# Editing a nanobody against RsfS

The target is the ribosomal silencing factor RsfS from Candidatus Cloacimonadota.

Target sequence: MEPKLEEKVASIINWMKEKKAENIVSINVAGKSDYTDYLIICSGSGELHNRAIADNIKDKAEEHDFGKYAVEGYDNGVWILMDFIDIIVHIFTEEKRKYYEIEDIWNINSKRFSEKKEENGQR

Starting nanobody, numbered sequentially along the chain: QVQLVESGGGLVQPGGSLRLSCAASRSLSDFMVVGWYRQAPGKERESVASHIGLRYTLYADSVKGRFTISRDNAKNTVYLQMNSLKPEDTAVYYCTTIDKDTVERSWGQGTQVTVSS

Modelled complex:
Amino acid sequence: MEPKLEEKVASIINWMKEKKAENIVSINVAGKSDYTDYLIICSGSGELHNRAIADNIKDKAEEHDFGKYAVEGYDNGVWILMDFIDIIVHIFTEEKRKYYEIEDIWNINSKRFSEKKEENGQR
Amino acid sequence: QVQLVESGGGLVQPGGSLRLSCAASRSLSDFMVVGWYRQAPGKERESVASHIGLRYTLYADSVKGRFTISRDNAKNTVYLQMNSLKPEDTAVYYCTTIDKDTVERSWGQGTQVTVSS
Repeated sequence: MEPKLEEKVASIINWMKEKKAENIVSINVAGKSDYTDYLIICSGSGELHNRAIADNIKDKAEEHDFGKYAVEGYDNGVWILMDFIDIIVHIFTEEKRKYYEIEDIWNINSKRFSEKKEENGQR
Repeated sequence: QVQLVESGGGLVQPGGSLRLSCAASRSLSDFMVVGWYRQAPGKERESVASHIGLRYTLYADSVKGRFTISRDNAKNTVYLQMNSLKPEDTAVYYCTTIDKDTVERSWGQGTQVTVSS
């Protein structure tokens, strides 16, 4: 009963928005990556906010039958990695996100992949 | 803090093999990232191979199928097995980590690999 990939991506983005995550980016890496199909990256305002974002994603993913997942870095709150196998979620404080440029850590050239910035502001 | 000590570099002919080692002063389970970068003369430092989190292993496209990262957790040591070496693999190879708790990166001093006839 696991949702289709695109539905899972859209759901995770919505759950990030519910907790007011900022700078949400999704990157389609299928065909250029052996380890996953999508990266979804966002920032909270701090450690507590990042953990709240992760909590909402975890709770909603369990409710919607997303299957097995793992979480790393929850306790630090600065960089939380949530592994849904076909989707990897990164929640960074803005400072660390700028410092590490997560796309470089994952060997991603954004010009070689479909990158989609998810609007998070008012119009 | 972590101390990272690389070894195993040297001069090798094209098509040869080398195995690099990186001994860490702490448990490898302390790190979100453990891996190898390299820097050739006149070029930027680039990722070669990395372990990320519990289960991800990544390779640069230029080394896939030729290089293998592995580790021995009991010895706090990360390895890079380099096969079918080419002149373009000539570089200083650096061991690197990102700490799970502090989210700070550390680097080793580097080891020279030279692939030449």

Every structure and outcome we discuss comes from a computer prediction of the complex, and none has been measured.

## The loops around the target's Glu72 and Trp79

We begin with Met32Ile + Leu54Arg, and the modelled interaction gets weaker. In the starting nanobody, Met32 of CDR1 lies against the target's Glu72, Trp79 and Leu81. Leu54 of CDR2 also rests on Glu72 and hydrogen bonds to it through the backbone. An arginine might seem a natural partner for that glutamate, but the edited binder has no reliable placement, so we cannot inspect its contacts. The start remains the running best.

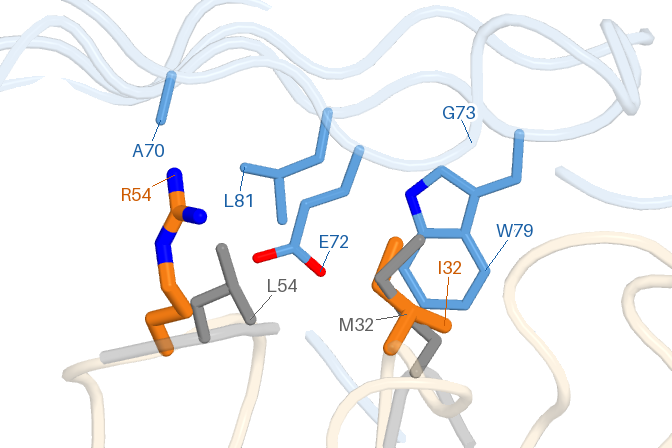
Met32Ile + Leu54Arg near the target's Glu72, Trp79 and Leu81, with old side chains in gray, new ones in orange and target residues in blue. These views use one predicted model apiece and draw its polar contacts as dashes; some don't hold up in repeat predictions, and the text doesn't count them.

The next step, Met32Tyr + Ile98Leu, scores far below the start. Ile98, in CDR3, sits against the target's Trp79 and Tyr100, so both edited residues were touching the same tryptophan. A rigid ring and a differently branched side chain may fit poorly around it, though the predicted complex is too uncertain to show that.

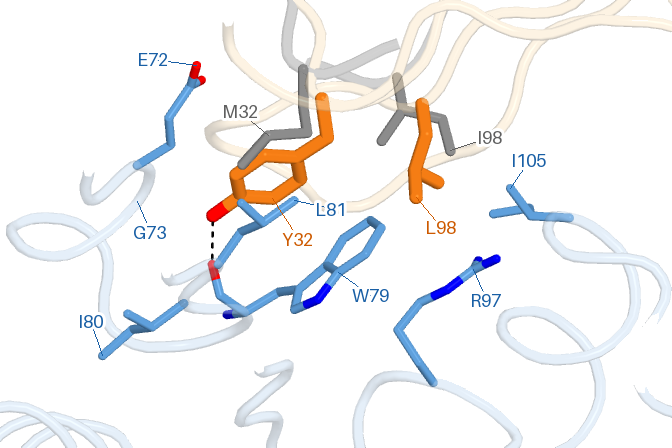
Met32Tyr + Ile98Leu beside the target's Glu72, Trp79 and Leu81.

Gly53His + Thr102Trp is expected to reduce affinity. In CDR2, Gly53 only grazes the target's Glu72, whereas the histidine leans on Glu72 and Leu81. Next door, however, the binder's Leu54 loses its backbone hydrogen bond, and Ile52 leaves the target's Ile105. In CDR3, Thr102 brushes the target's Lys96, and the tryptophan finds no lasting partner. The added bulk seems to disturb more than it supplies.

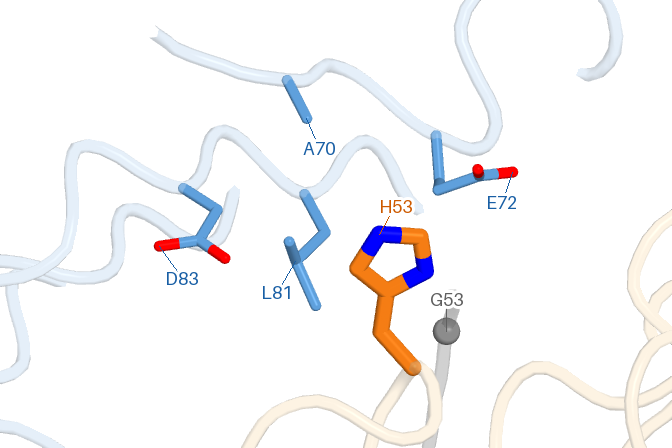
Gly53His near the target's Glu72 and Leu81.

With Arg55Lys + Ile98Ser, the modelled interaction gets much weaker. Arg55 of CDR2 forms a salt bridge with the target's Asp83. Lysine keeps the charge but has fewer ways to donate hydrogen bonds, while serine offers little surface to the target's Trp79 and Tyr100. Either could matter, and the model settles on no dependable arrangement.

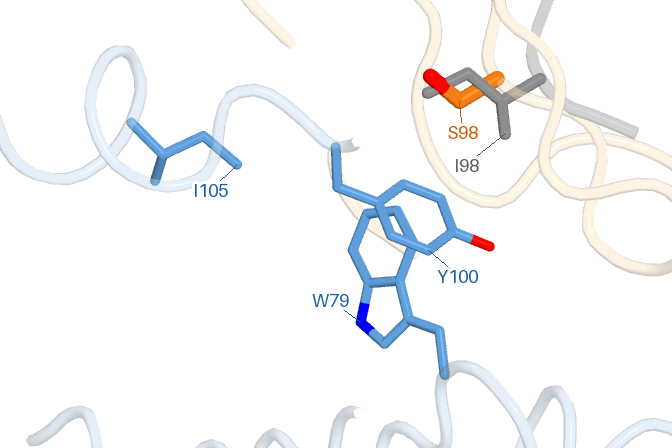
Ile98Ser beside the target's Trp79 and Tyr100.

Ile98Thr + Arg105His, both in CDR3, scores below the start. Threonine still touches the target's Trp79 but no longer reaches Tyr100. Histidine rests on Tyr100, as the arginine did, without the backbone hydrogen bond. A looser hold on that tyrosine is a plausible cost.

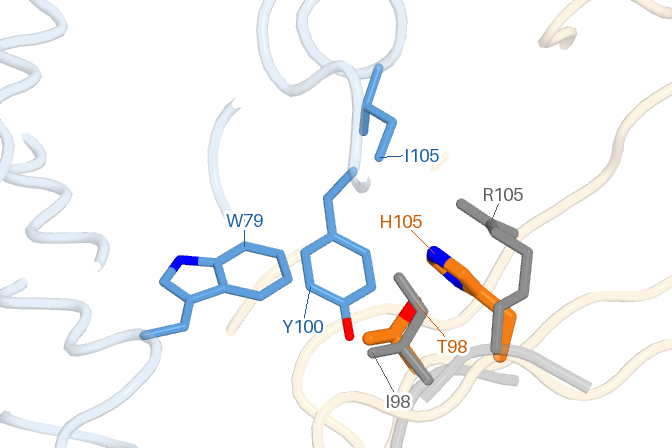
Ile98Thr + Arg105His around the target's Trp79 and Tyr100.

For Leu58Tyr + Ile98Phe, predicted affinity falls. Leu58 of CDR2 lies on the target's Trp106, and Ile98 lies on Trp79 and Tyr100. Both edits bring a ring to an aromatic surface, which sounds reasonable, but rings need room and the right angle. We get no trustworthy structure to tell us which, if either, fails to fit.

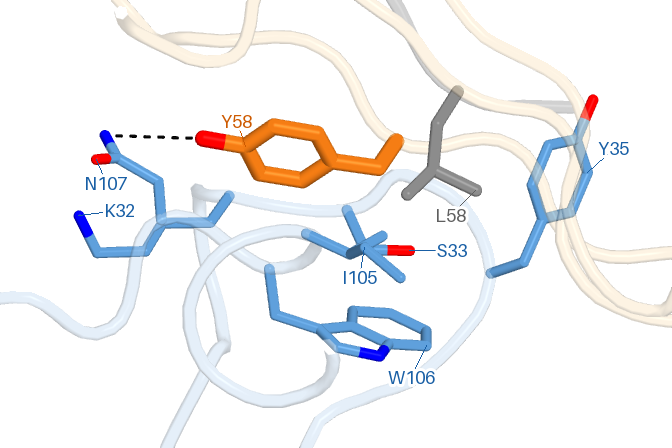
Leu58Tyr near the target's Ile105 and Trp106.

Now take Ile98Asn + Arg105Thr: the modelled interaction gets stronger. Asparagine keeps isoleucine's contacts with the target's Trp79 and Tyr100. Threonine gives up arginine's hold on Tyr100 and only skims Tyr99. Elsewhere in CDR3, Asp101 gains a hydrogen bond to the target's Asn76, and Val103 trades Val78 for Phe92 and Tyr99, losing its backbone bond to Tyr100. The loop may be settling more comfortably, although we cannot credit either edit alone. This becomes the running best.

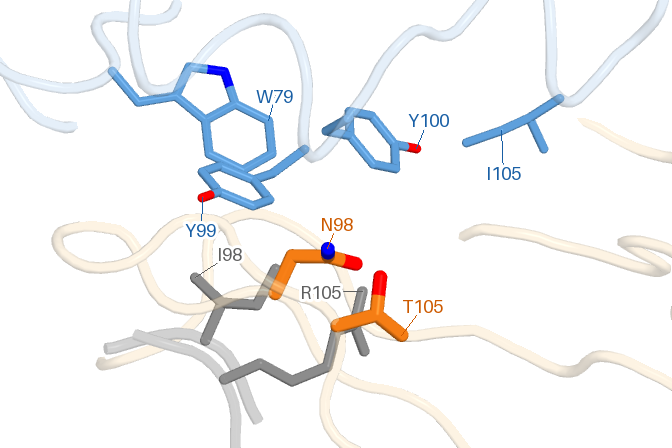
Ile98Asn + Arg105Thr among the target's Trp79, Tyr99 and Tyr100.

## CDR2 at the target's Asp83, and CDR3 across the aromatic patch

Tyr56Arg + Lys100Arg is expected to enhance affinity greatly. In the running best, Tyr56 of CDR2 touches only the target's Ile88. Arginine stretches along Tyr35, Asp83, Ile85 and Ile88, hydrogen bonds to the Ile85 backbone, and takes over the Asp83 salt bridge from the binder's Arg55. A long chain with a charged tip suits a patch that is partly greasy and partly acidic. In CDR3, Arg100 keeps lysine's salt bridge to the target's Glu72. The visible change is mostly at position 56, but the edits are not separated, and we carry both forward.

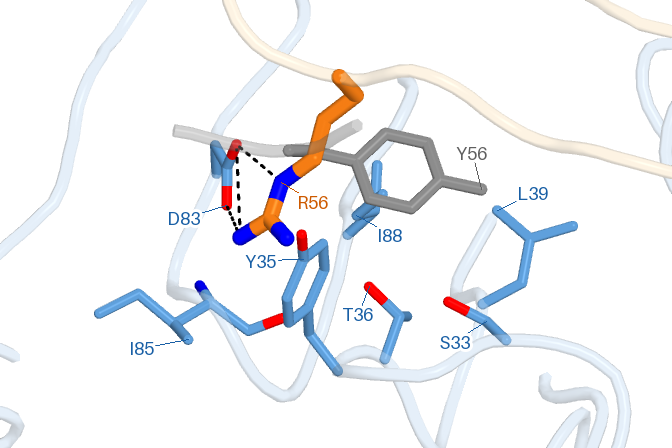
Tyr56Arg among the target's Tyr35, Asp83, Ile85 and Ile88.

Asn98Ile + Arg100Ile scores far below this new running best. Here Asn98 touches the target's Trp79 and Tyr100 and also hydrogen bonds to Tyr100, whereas isoleucine keeps only Trp79. At binder position 100, the salt bridge to the target's Glu72 disappears, and a backbone hydrogen bond to Asn76 appears. The whole binder shifts, suggesting that these polar side chains help hold it in register.

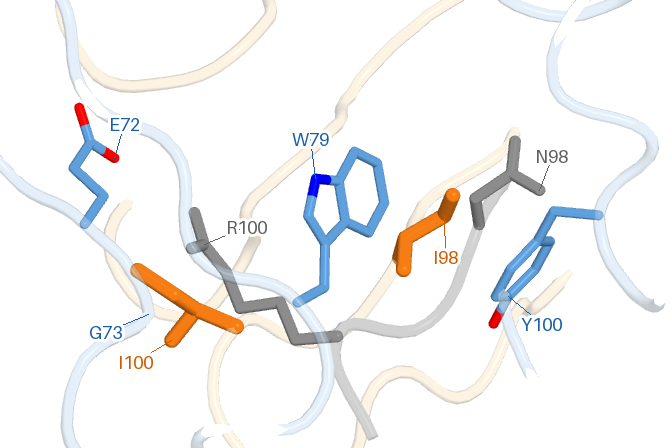
Asn98Ile + Arg100Ile near the target's Glu72, Trp79 and Tyr100.

Val103Thr + Glu104Gly also makes the modelled interaction much weaker. Val103 of CDR3 nestles among the target's Trp79, Phe92, Lys96 and Tyr100. Threonine is similar in shape but polar, and it ends up against Glu95 and Tyr99 instead. Glycine loses the glutamate's contact with Tyr99 and may loosen the loop, and the binder's Asn98 loses its hydrogen bond. The likely lesson is that this aromatic pocket prefers a nonpolar occupant.

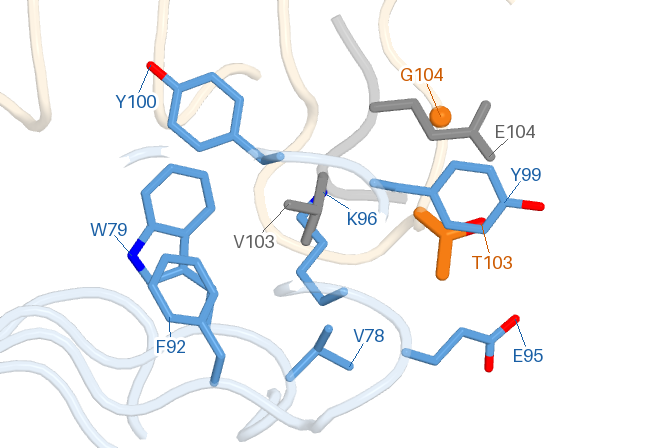
Val103Thr + Glu104Gly near the target's Trp79, Phe92, Lys96, Tyr99 and Tyr100.

Next comes Arg56Ile + Val103Leu, with a large drop in predicted affinity. Isoleucine touches the target's Ile88 and Trp106 but abandons Tyr35, Asp83 and Ile85, although the binder's Arg55 recovers the Asp83 salt bridge. Leucine keeps Trp79 and Lys96 and picks up Val78, while losing Phe92 and Tyr100. Framework Ser47 also lets go of the target's Ile105 and Asn107. Being nonpolar may not be enough at position 103, where size could matter too.

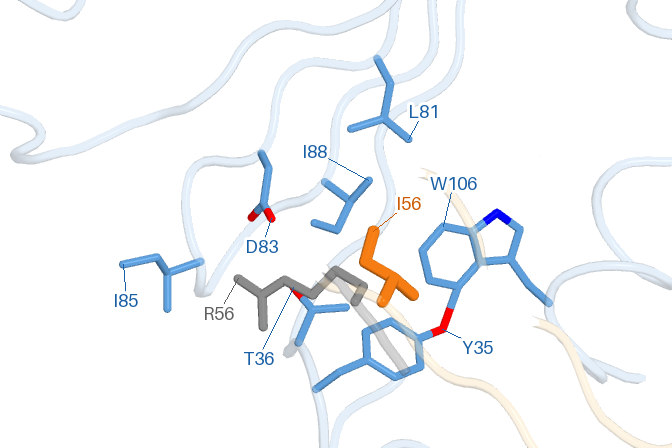
Arg56Ile beside the target's Tyr35, Asp83, Ile88 and Trp106.

## The edge along the target's Tyr35, Ile105 and Trp106

Arg56Leu + Leu58Val scores above the running best and replaces it. Leucine gives up arginine's salt bridge and hydrogen bond but stays on the target's Tyr35 and Ile88. Valine keeps Trp106 while releasing Ser33 and Ile105. Meanwhile, framework Tyr37 gains a hydrogen bond to the target's Asp104, Ile52 meets Trp106, and Ser47 loses its hydrogen bonds. Perhaps the smaller side chains let this face seat differently. Notice that position 56 does not need a charge, and that leucine holds the Tyr35 contact that isoleucine lost.

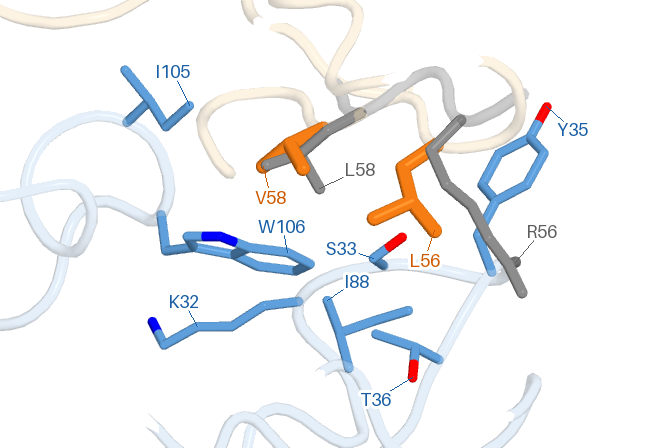
Arg56Leu + Leu58Val near the target's Tyr35, Ile88 and Trp106.

Val58Phe + Asp99Met leaves the modelled interaction essentially unchanged. Phenylalanine adds the target's Ile105 to the Trp106 contact, and the binder's Ser47 regains its hydrogen bonds, but Tyr37 loses the target's Asp104. These changes may offset one another. At CDR3 position 99, aspartate and methionine alike only graze the target's Trp79. We keep the running best.

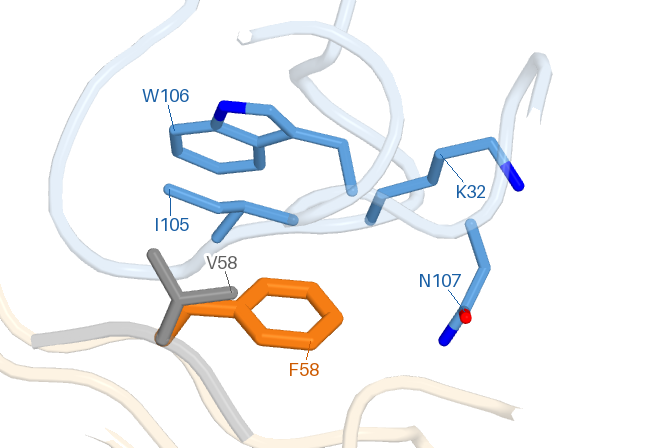
Val58Phe beside the target's Ile105 and Trp106.

## Back at the target's Trp79 and Tyr100

Met32Tyr + Asn98Ile is expected to reduce affinity sharply. Tyrosine preserves methionine's contacts with the target's Glu72, Trp79 and Leu81, and even adds hydrogen bonds to the backbone of Glu72 and Trp79. But isoleucine again loses the target's Tyr100, the binder moves, and its Tyr37 and Thr102 lose their hydrogen bonds to the target's Asp104 and Lys96. Local gains apparently cannot pay for that rearrangement.

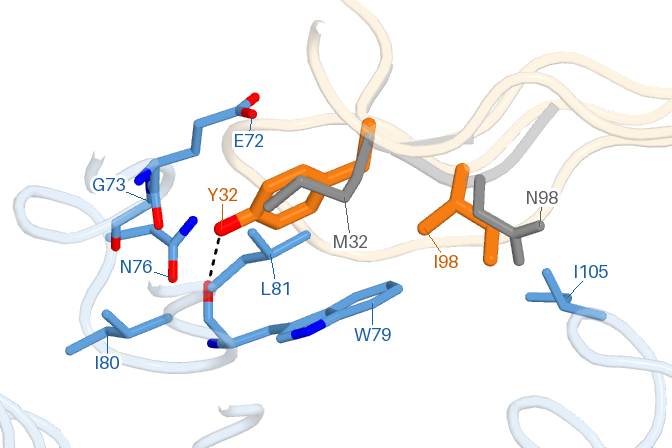
Met32Tyr + Asn98Ile around the target's Glu72, Trp79 and Leu81.

With Leu54Glu + Asn98Ile, the design scores below the running best. Glutamate retains leucine's backbone hydrogen bond and contact with the target's Glu72, but puts negative charge beside negative charge. Isoleucine once more touches only Trp79, and the binder's Val103 loses the target's Tyr100 too. Each return to Ile98 has lowered the prediction, which points toward asparagine, though another edit has always come along.

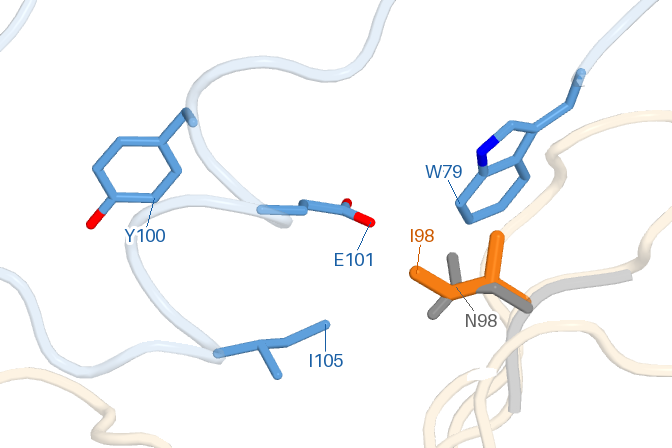
Asn98Ile near the target's Trp79 and Tyr100.

## CDR2 and its neighbors, from the target's Ile105 to Asn76

Ser50Arg + Thr105Ile makes the modelled interaction far weaker. Ser50 of CDR2 sits against the target's Ile105, while the binder's Thr105 makes only glancing contact with the target's Tyr100. A long, charged arginine could be hard to fit against a hydrophobic side chain, but no credible placement emerges to confirm it.

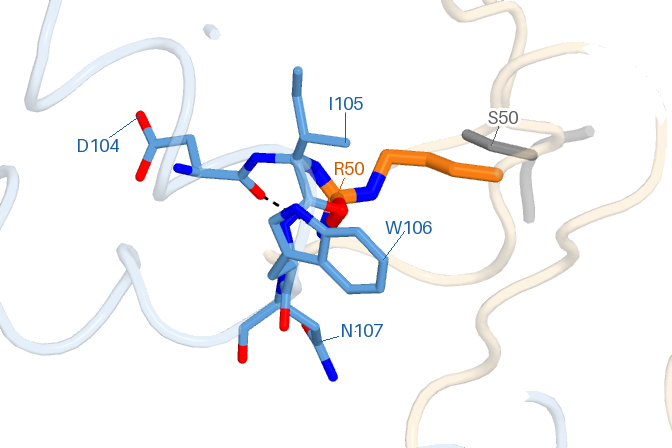
Ser50Arg near the target's Asp104, Ile105 and Trp106.

Ser50Thr + Thr57Ser scores far below the running best, though it merely adds one methyl group and removes another. Thr50 still touches the target's Ile105. Ser57 stays on the target's Tyr35 but loses threonine's backbone hydrogen bond to Ser33. The binder's Val33 leaves the target's Ile105, and Tyr37 leaves Asp104. New polar contacts form elsewhere, yet this closely fitted face seems sensitive to very small changes.

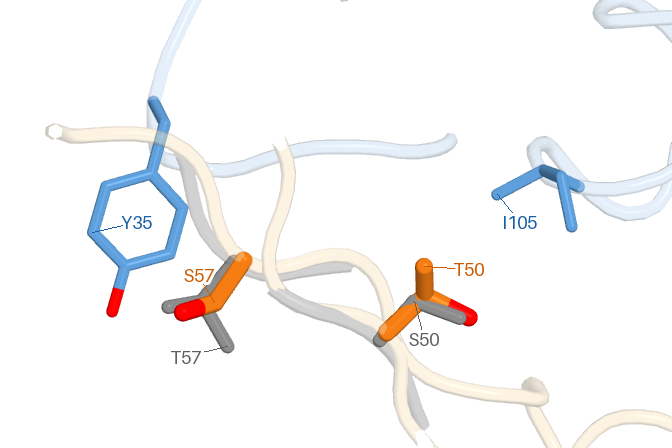
Ser50Thr + Thr57Ser beside the target's Ile105 and Tyr35.

For Gly53Arg + Leu56Met, predicted affinity falls steeply. Where glycine hardly met the target, arginine makes a salt bridge with Glu72. Methionine adds the target's Thr36 and Trp106 to leucine's Tyr35 and Ile88. Those new contacts do not explain the result. The cost may lie elsewhere, as the binder's Val33 and Tyr37 again part from the target's Ile105 and Asp104, or in the backbone freedom lost with glycine.

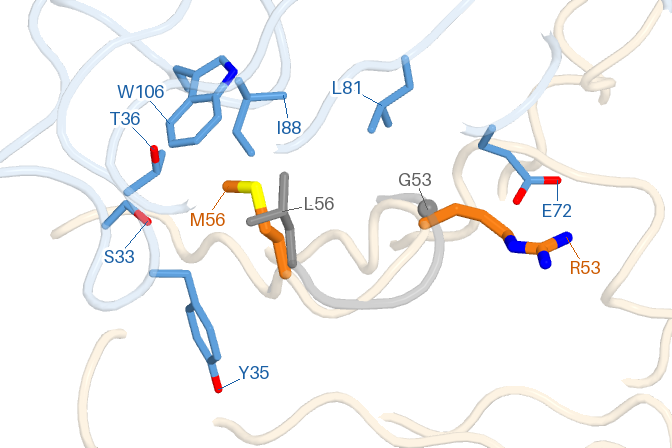
Gly53Arg + Leu56Met near the target's Glu72, Tyr35, Ile88 and Trp106.

Ser50Ile + Asp101Asn is likewise expected to reduce affinity by a large margin. Despite its size, isoleucine has less contact with the target's Ile105 than serine had. Asparagine only brushes the target's Asn76, on which aspartate rested. The binder shifts, losing its hydrogen bonds to the target's Asp104 and Lys96, along with Leu56's contact with the target's Tyr35. Every larger residue tried at position 50 has come with a steep fall, consistent with limited room there.

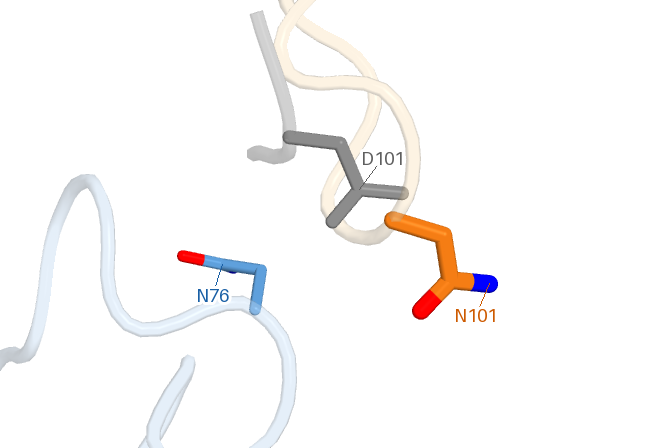
Asp101Asn beside the target's Asn76.

## What the target asks of a binder

The best design overall is the one reached with Arg56Leu + Leu58Val. Relative to the start, it carries Tyr56Leu + Leu58Val + Ile98Asn + Lys100Arg + Arg105Thr. It scores far above the starting nanobody, and its interface is predicted with confidence.

Its sequence is: QVQLVESGGGLVQPGGSLRLSCAASRSLSDFMVVGWYRQAPGKERESVASHIGLRLTVYADSVKGRFTISRDNAKNTVYLQMNSLKPEDTAVYYCTTNDRDTVETSWGQGTQVTVSS

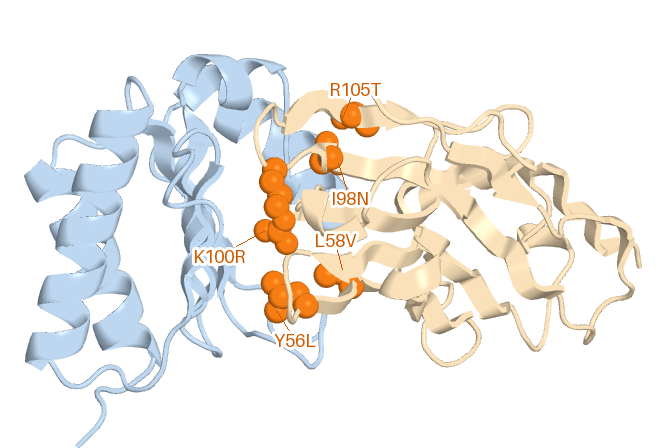
The whole final complex, with the target in pale blue, the binder in pale orange and the side chains that differ from the start as orange spheres.

So what do the predictions favor? Remember that the edits came in pairs, which makes each single preference an inference.

Around the target's Trp79 and Tyr100, they favor a compact, nonpolar Val103 that also reaches Phe92, and an Asn98 that can both pack and hydrogen bond. A flexible Met32 covers the target's Trp79 and Leu81. The target's acids are met by positive side chains, Glu72 by the binder's Arg100 and Asp83 by Arg55, while the binder's Glu104 pairs with the target's Lys96.

On the other side, the predictions favor moderate hydrophobic residues: Leu56 against the target's Tyr35 and Ile88, and Ile52 and Val58 against Trp106. Arginine also serves at position 56, and phenylalanine appears tolerated at 58. A small Ser50 sits against the target's Ile105, with the binder's Thr57 bonding to the target's Ser33 and framework Tyr37 to Asp104.

They argue against enlarging the binder's Ser50 or Gly53, replacing Val103 with something polar or larger, returning to isoleucine at position 98, and putting an acid beside the target's Glu72. Above all, judge an edit by the whole interface, because a side chain can gain contacts while the modelled interaction gets weaker.